The target is primosomal replication protein N from Pseudomonadota: MNRMVLQAAVIERGAMRYTPAGLPALDLRLEHESTVTEAGHPRKLRLELKAVVIGPLAQRVNQVELGVPQQFAGFLASQRNGRGVVLHITELL

The starting binder is an antibody Fv: VH: EVTLKESGPALVKPTQTLTLTCTFSGFSLNVFDLGVGWIRQPPGKALEWLANIIYDDSKIYNPSLKNRLTISKDTSKNQVVLTMTNMDPVDTATYYCARLAENYISVWGQGTMVTVSS VL: DIQMTQSPSSLSASVGDRVTITCLASEDIYNRLAWYQQKPGKAPKLLIYAADNLESGVPSRFSGSGSGTDYTLTISSLQPEDFATYYCQQYFSKYLTFGGGTKVEIK

Predicted complex (target, then binder):
């Protein structure tokens, strides 16, 4: 199982690009903030995460207002350069 | 190690159809942002992109040549095939197979020289 | 169709020189630009992608810069193995196009 749901705001959005066969793709930087409970203690979180949307959903994500939290779902994969992870967004919840 | 190797005829007569095969190893076509494509280079001249294919058989062609080109793949053999119809002496070039990542060429094949002559 | 204009078409330089090659796109390509090195009789090799990201294994004397329509490849201290032809390529469009090349020769 590799499914991630994250409430986050788009803080950077690249220009629409195309995959090698011409599918639309959109590169994003997401920011998440929350307070969670870890081992009975509250913890404030702030993180940034790279994301990509490939296919028709990219058009919808291209219209998402910057800085406004949305719920994204998808899967995590390694970046091609091997340095870190990328959220592949497959759903707007 | 990622490699791509082109195979096909070195000499083709005008009007004939060229068929080139790219055999690749060290990666699989399994994501939308990865492709195999073909680029050619006439002797002493600049590079010209021809066509790409991705794992779901989606294809894209250089619009100036689209009526002459067909690209296909055999995933079980890690092969991509380019067919170019109605060859002419101006099509004399080195033909490269290539791996594309986000549409830039991450790895080039060694190239195969194709001469079109009577 | 996005046209790529590369300059100069050729240059002569000595080992140790700083070399700058420019690539001009006919419209904004949003840093979707790659640089390739090609030595005589050999296939091209990727140097830089996304305008300024150095490919793994490429010497740090190579760097890329620029934005919008104007992009630059710089070799900070030219080495004997750097005498080659250099090509830029845009990948913002569905249809890939290359610059005409810049031949770097020994002086």
């Amino acid at each position: 199982m590799n499914r991630m749901v994250l409430q986050a705001a788009v803080i950077e959005r690249g220009a629409m690009r195309y995959t090698p066969a011409g599918l639309p793709a959109l590169d994003l930087r997401l920011e998440h903030e929350s307070t969670v409970t870890e081992a009975g203690h509250p913890r404030k979180l702030r993180l940034e995460l790279k994301a990509v949307v490939i296919g028709p959903l990219a058009q919808r994500v291209n219209q998402v207002e910057l800085g406004v939290p949305q719920q994204f779902a998808g899967f995590l994969a390694s970046q091609r350069n091997g340095r870190g992870v990328v959220l592949h967004i497959t759903e707007l919840l | 190690e990622v490699t791509l190797k082109e195979s096909g005829p070195a000499l083709v007569k005008p009007t004939q159809t060229l068929t080139l095969t790219c055999t690749f190893s060290g990666f699989s076509l399994n994501v939308f942002d990865l492709g195999v494509g073909w680029i050619r280079q006439p002797p002493g001249k600049a590079l010209e992109w021809l066509a790409n294919i991705i794992y779901d058989d989606s294809k894209i062609y250089n619009p100036s040549l689209k009526n002459r080109l067909t690209i296909s793949k055999d995933t079980s053999k890690n092969q991509v095939v380019l067919t170019m119809t109605n060859m002419d002496p101006v099509d004399t070039a080195t033909y490269y197979c290539a791996r594309l990542a986000e549409n830039y060429i991450s790895v080039w094949g060694q190239g195969t020289m194709v001469t079109v002559s009577s | 169709d996005i046209q790529m204009t590369q300059s100069p078409s050729s240059l002569s330089a000595s080992v140790g020189d700083r070399v700058t090659i420019t690539c001009l796109a006919s419209e904004d390509i949003y840093n979707r630009l790659a640089w390739y090195q090609q030595k005589p009789g050999k296939a091209p090799k990727l140097l830089i992608y996304a305008a300024d990201n150095l490919e793994s294994g490429v010497p740090s004397r190579f760097s890329g810069s620029g934005s919008g329509t104007d992009y630059t490849l710089t070799i900070s201290s030219l080495q004997p193995e750097d005498f080659a032809t250099y090509y830029c390529q845009q990948y913002f469009s569905k249809y890939l196009t290359f610059g005409g090349g810049t031949k770097v020769e020994i002086k």

The site centres on target residues Ala15 to Leu23, where Pro20 and Ala21 form a loop between two strands, and extends to target Ile54 and Arg80. Binder residues are marked VH or VL, and unmarked residues belong to the target. Numbering is sequential along each chain and follows no antibody scheme. All structures and binding effects described here are computed, and none is measured.

## Round 1: VH position 103

VH N103Y replaces a CDR-H3 asparagine that hydrogen-bonds to the Thr19 backbone and rests against Pro20. Predicted affinity decreases sharply relative to the starting design, which remains the parent, the best design so far. The variant cannot be placed reliably on the target. A bulky ring may not fit where the small amide meets the backbone.

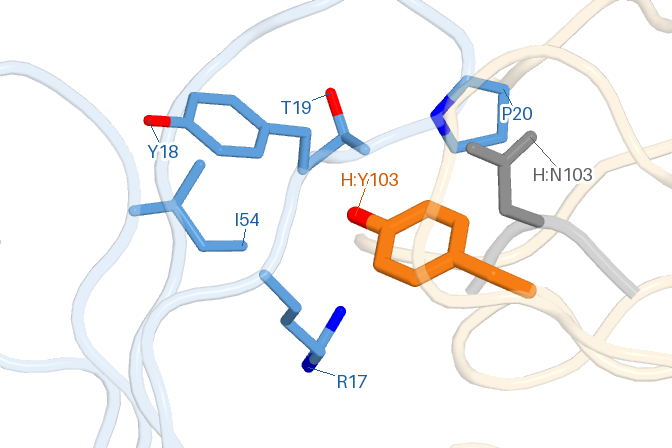
VH N103Y near target Thr19 and Pro20, with the old side chain gray, the new one orange and target residues blue. The close-ups each come from a single predicted structure, whose polar contacts are dashed; the discussion ignores those that don't recur across predictions.

## Round 2: CDR-H3 and CDR-L1

VH N103Y is paired with VL R32N. In CDR-L1, VL Arg32 hydrogen-bonds to the Ala15 backbone, forms a salt bridge with Asp27 and lies against the like-charged Arg17. Computed binding drops steeply, and no dependable complex emerges. Any relief of charge repulsion appears insufficient to rescue the tyrosine variant.

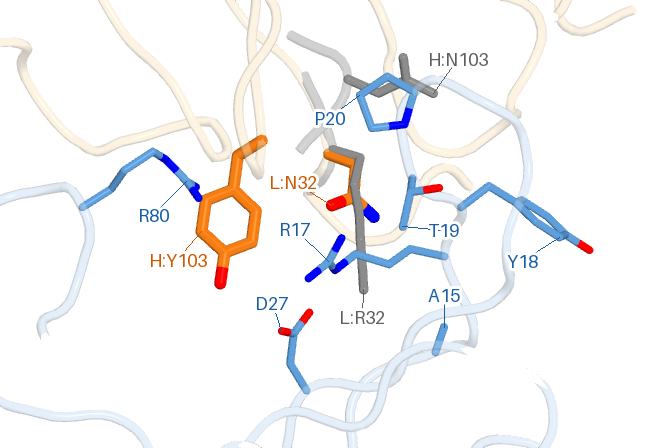
VH N103Y and VL R32N laid onto the parent's pose, near target Arg17, Thr19 and Asp27.

## Round 3: CDR-H2 and CDR-H3

This round combines VH Y55F in CDR-H2 with VH L100A, A101D and Y104A in CDR-H3. VH Tyr55 has no stable contact, VH Leu100 touches Pro20, and VH Ala101 meets Arg80, which VH Tyr104 only grazes. Once these substitutions are made, the binder is predicted to grip more tightly, and it becomes the parent.

The Fv shifts on the target. VH Phe55 reaches Leu23, VH Ala100 fits against Pro20 and Ala21, VH Asp101 forms a salt bridge with Arg80, and VH Ala104 brushes Pro20. VH Asp33 trades its Arg17 salt bridge for contacts with Thr19 and Leu23. Smaller CDR-H3 side chains may let the target loop settle closer, although no single substitution can be credited.

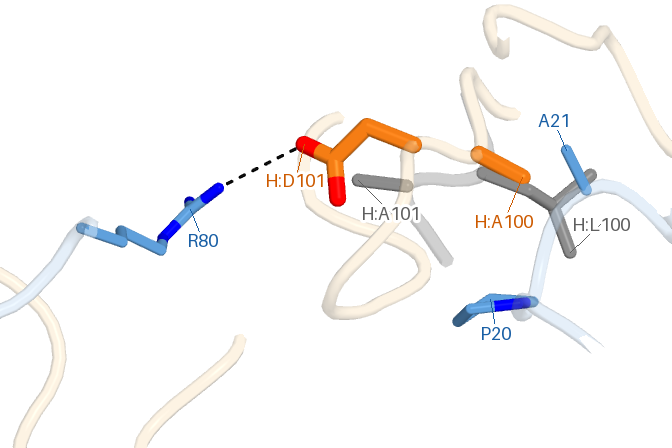
VH A101D and L100A near target Pro20, Ala21 and Arg80, with the old binder laid onto the new pose.

## Round 4: CDR-H1, CDR-H3 and CDR-L3

VH D33L and A100M accompany VL F92D and K94F. VH Asp33 hydrogen-bonds to Thr19 and touches Leu23, while VH Ala100 meets Pro20 and Ala21. In CDR-L3, VL Phe92 covers Ala15, Met16 and Arg17 and shares a backbone hydrogen bond with Tyr18, which VL Lys94 also contacts. The combination seems to hurt predicted binding badly and is discarded. With no trustworthy structure, crowding at Pro20 and loss of the aromatic cover remain only possible causes.

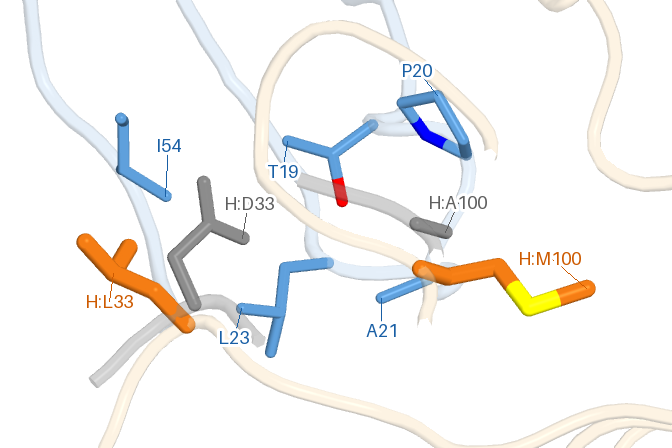
VH D33L and A100M near target Thr19, Pro20, Ala21 and Leu23.

## Round 5: Positions in both chains

The substitutions are VH G35F and D56M with VL Y49T and K94V. VH Gly35 and VH Asp56 lightly touch Ala21 and Leu23, respectively. The framework residue VL Tyr49 lies against Arg80 and hydrogen-bonds to the Asn81 backbone, and VL Lys94 contacts Tyr18. With all four present, the binder's hold is expected to loosen greatly, so the parent stays. The binding geometry is uncertain, and the loss cannot be assigned to one position.

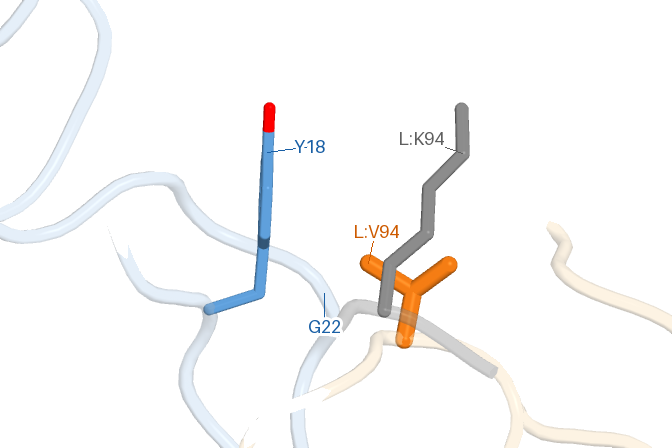
VL K94V near target Tyr18 and Gly22.

## Round 6: VH positions 32 and 60

VH F32I replaces a CDR-H1 ring lying on Leu23 and target Ile54, and VH I60H alters a CDR-H2 contact with Gly22. Modelled affinity decreases relative to the parent, which is retained. VH His60 still meets Gly22, but VH Ile32 only skims Leu23, and VH Asp33 loses Thr19 and Leu23. The smaller side chain at VH position 32 probably covers this hydrophobic patch less well.

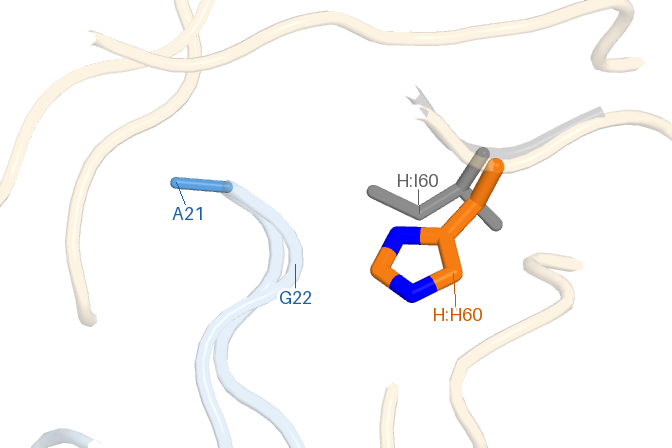
VH I60H near target Ala21 and Gly22.

## Round 7: VH position 103

VH N103D puts a negative charge on a residue that, in the current pose, rests against Arg80. Predicted binding rises, and the substitution is carried forward. VH Asp103 keeps the contact and adds a salt bridge to Arg80, while VH Asp101 gains a backbone hydrogen bond with Ala21. The likely benefit is a complementary charge with almost no change in size.

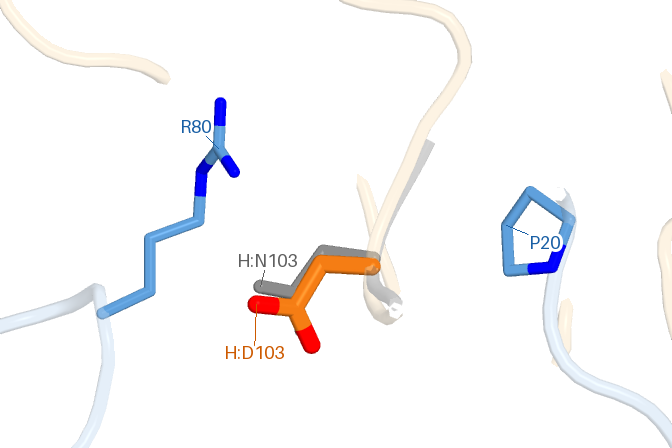
VH N103D near target Pro20 and Arg80.

## Round 8: CDR-H2 and CDR-L2

VH F55A removes the ring touching Leu23, and VL N53L replaces a CDR-L2 asparagine hydrogen-bonded to Asn81. Once both are made, the binder is expected to grip more loosely than the parent, and neither is kept. Neither new residue holds a stable contact, and VH Asp33 loses Thr19 and Leu23. Lost hydrophobic burial and lost hydrogen bonding may both contribute.

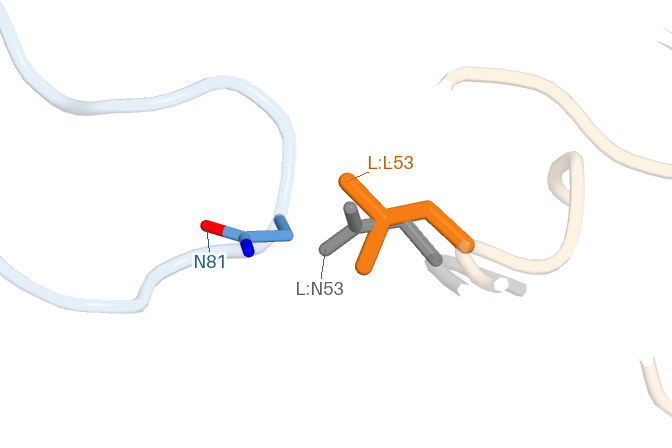
VL N53L near target Asn81.

## Round 9: CDR-H3 and CDR-L3

VH A104I enlarges a residue that grazes Pro20, and VL Y91D replaces a ring resting on the same proline. The pair seems to help computed binding and defines the new parent. VH Ile104 now lies against Arg80, and VL Asp91 retains Pro20. Added nonpolar contact with the arginine may outweigh two lost salt bridges, VH Asp103 to Arg80 and VL Arg32 to Asp27, but neither substitution is tested alone.

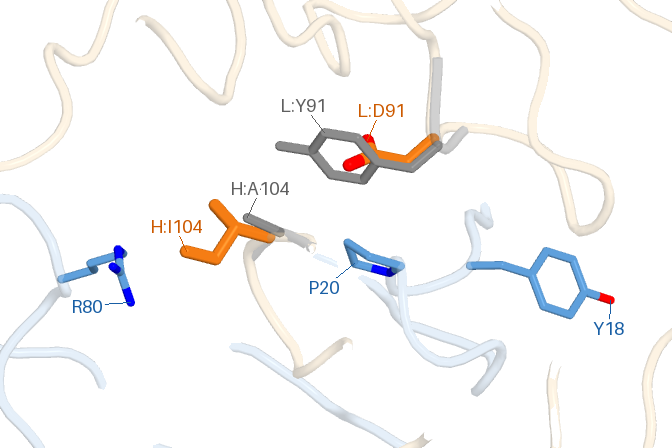
VL Y91D and VH A104I near target Tyr18, Pro20 and Arg80.

## Round 10: CDR-H2 and CDR-L3

VH I54Y is combined with VL F92D. VH Ile54 sits against Ala21, Gly22 and Leu23, and VL Phe92 spans Ala15 to Arg17. With both substitutions present, the modelled hold loosens severely, and the parent stands. No reliable pose results. Tyrosine could crowd the target loop, and aspartate is probably a poor replacement for a broad nonpolar surface.

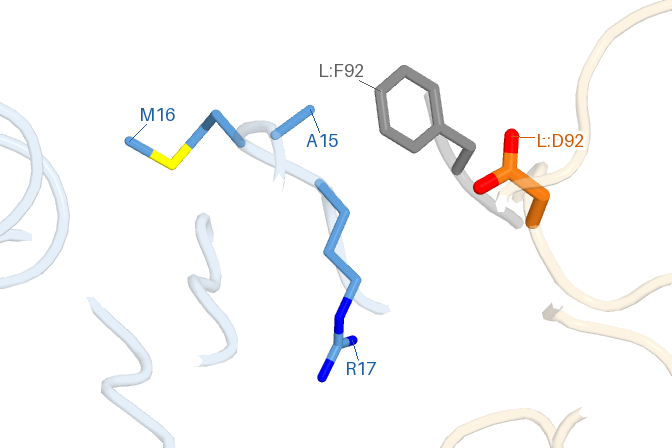
VL F92D near target Ala15, Met16 and Arg17.

## Round 11: VH position 60 and VL position 93

VH I60Y changes the residue contacting Gly22, and VL S93D changes one that scarcely reaches Tyr18. Predicted affinity decreases, and the pair is dropped. VH Tyr60 adds a hydrogen bond to the Gly22 backbone, VL Asp93 remains peripheral, and VH Ile54 loses Gly22. These mixed changes do not clearly explain the result.

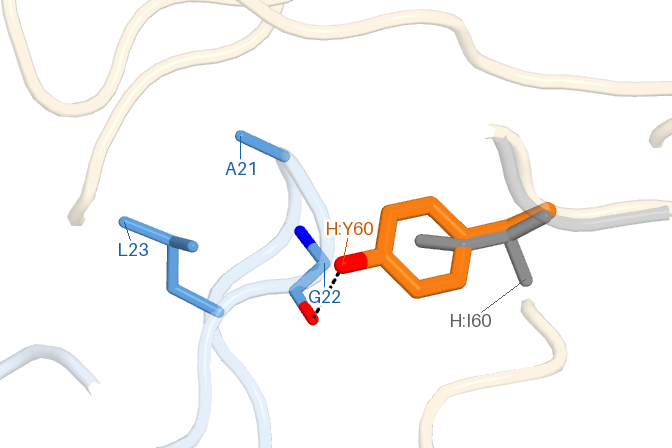
VH I60Y near target Ala21, Gly22 and Leu23.

## Round 12: VL position 92

VL F92V alone shrinks the side chain covering Ala15, Met16 and Arg17. Computed binding drops, so phenylalanine stays. VL Val92 preserves the backbone hydrogen bond with Tyr18 but gives up the other contacts, and VH Ile54 loses Gly22. The reach of the ring appears to matter beyond hydrophobicity alone.

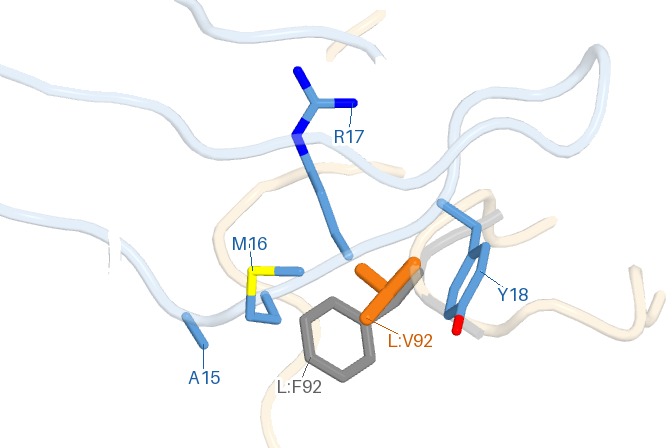
VL F92V near target Ala15, Met16, Arg17 and Tyr18.

## Round 13: VL positions 49 and 92

VL Y49E replaces the tyrosine touching Arg80 and Asn81, and VL F92Y adds a hydroxyl to the ring over Ala15 to Arg17. Once both are made, the predicted grip is looser, and the parent is unchanged. VL Glu49 exchanges the tyrosine's contacts for an Arg80 salt bridge, and CDR-L2 gains contacts with Asn81 and Arg83. VL Tyr92 keeps most contacts but now hydrogen-bonds to the Met16 backbone instead of packing there. The new polar interactions may not repay the lost packing.

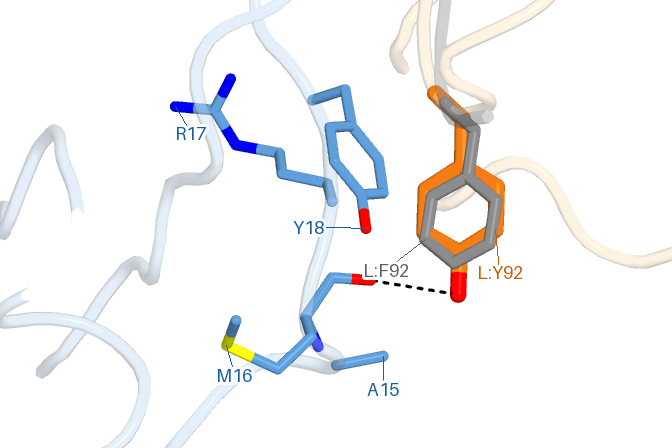
VL F92Y near target Ala15, Met16, Arg17 and Tyr18.

## Round 14: VH position 102

VH E102M replaces a CDR-H3 glutamate lying against target Ile54. The change seems to do essentially nothing to predicted binding and is not adopted. VH Met102 keeps that contact and also reaches His88, suggesting that this position accepts a long side chain with or without charge.

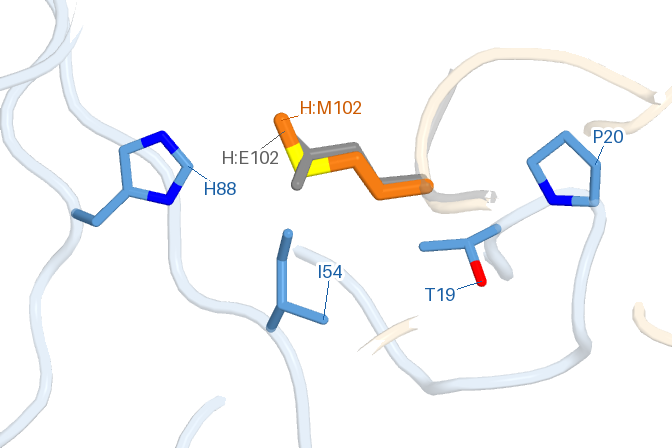
VH E102M near target Ile54 and His88.

## Round 15: CDR-H3 and CDR-L1

VH D101G alters the residue whose backbone bonds to Ala21, and VL R32S shortens the arginine lying against Arg17. With both present, the hold is expected to loosen, and the parent is kept. VH Gly101 has no stable contact, and VL Ser32 hardly reaches Arg17. VH Glu102 and VH Asp103 swap their packing for salt bridges to Arg80 and Arg17, respectively. Glycine may let CDR-H3 rearrange, although the VL substitution could also contribute.

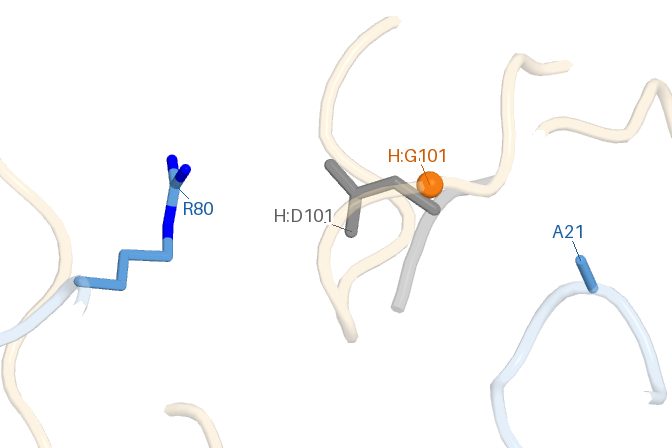
VH D101G near target Ala21 and Arg80.

## Round 16: VH position 35

VH G35F, now alone, adds a ring where a CDR-H1 glycine just touches Ala21. Modelled affinity decreases greatly, and glycine is retained. VH Phe35 contacts Pro20 and Ala21, but VH Asn52 loses its hydrogen bond to Ala21, VH Ile54 loses Gly22 and VH Phe55 loses Leu23. The ring probably wedges the target loop away from CDR-H2, which may also contribute to the round 5 result.

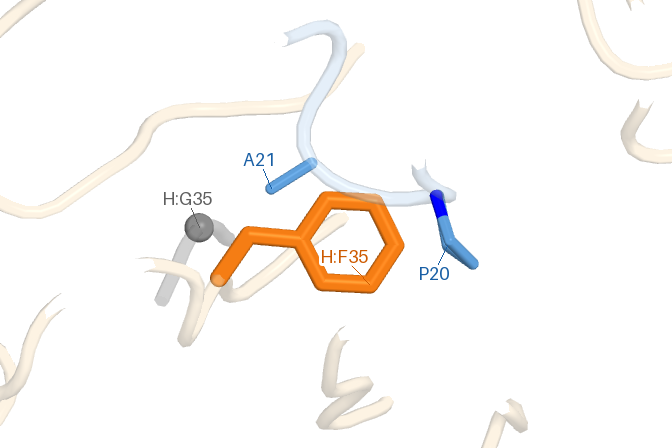
VH G35F near target Pro20 and Ala21.

## Round 17: VH positions 32 and 33

VH F32Y and D33I change neighbouring CDR-H1 residues that both contact Leu23 and target Ile54. Predicted binding stays about level, and the parent remains. VH Tyr32 keeps both contacts and adds Gly55, whereas VH Ile33 touches only Leu23. VH Ile54 loses Gly22 and VH Phe55 loses Leu23, so gains and losses may cancel.

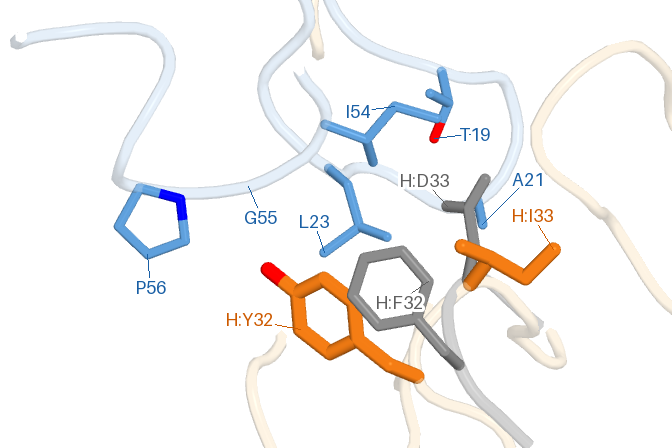
VH F32Y and D33I near target Leu23, Ile54 and Gly55.

## Final design and target preferences

The best design overall comes from round 9: VH: EVTLKESGPALVKPTQTLTLTCTFSGFSLNVFDLGVGWIRQPPGKALEWLANIIFDDSKIYNPSLKNRLTISKDTSKNQVVLTMTNMDPVDTATYYCARADEDIISVWGQGTMVTVSS VL: DIQMTQSPSSLSASVGDRVTITCLASEDIYNRLAWYQQKPGKAPKLLIYAADNLESGVPSRFSGSGSGTDYTLTISSLQPEDFATYYCQQDFSKYLTFGGGTKVEIK

It carries VH Y55F, L100A, A101D, N103D and Y104I with VL Y91D, and is predicted to bind far better than the starting Fv.

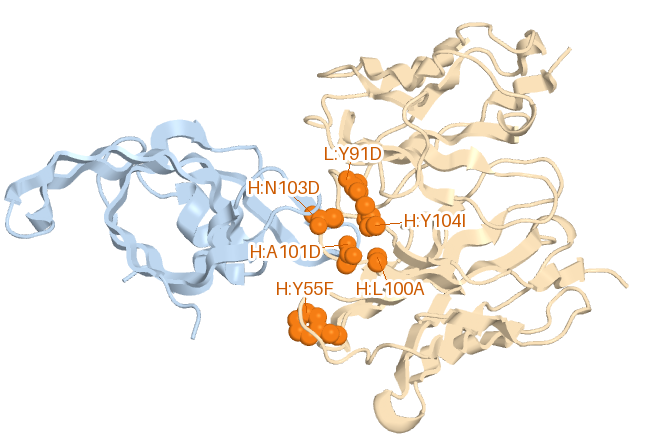
The final complex, with the target pale blue, the binder pale orange and side chains that differ from the start as orange spheres.

The predictions favor a binder that leaves room for the Pro20 and Ala21 loop, with glycine at VH position 35, alanine at VH position 100, and hydrogen bonds to the loop's backbone from VH Asn52 and the main chain of VH Asp101. Around it they favor nonpolar cover: VH Ile54 and VH Ile60 by Gly22, rings at VH positions 32 and 55 on Leu23, and VL Phe92 across Ala15 to Arg17. At Arg80 and Asn81, the preferred design combines packing from VH Ile104 and VL Tyr49, negative charge from VH Asp103 and VL Glu55, and a hydrogen bond from VL Asn53.

The single substitutions argue against large rings at VH positions 35 and 103 and against shrinking VL Phe92, while VH position 102 tolerates methionine. Most other preferences rest on grouped substitutions or modelled contacts and are less certain. Overall, the predictions favor preserving the fit around the target loop over adding polar contacts at its expense.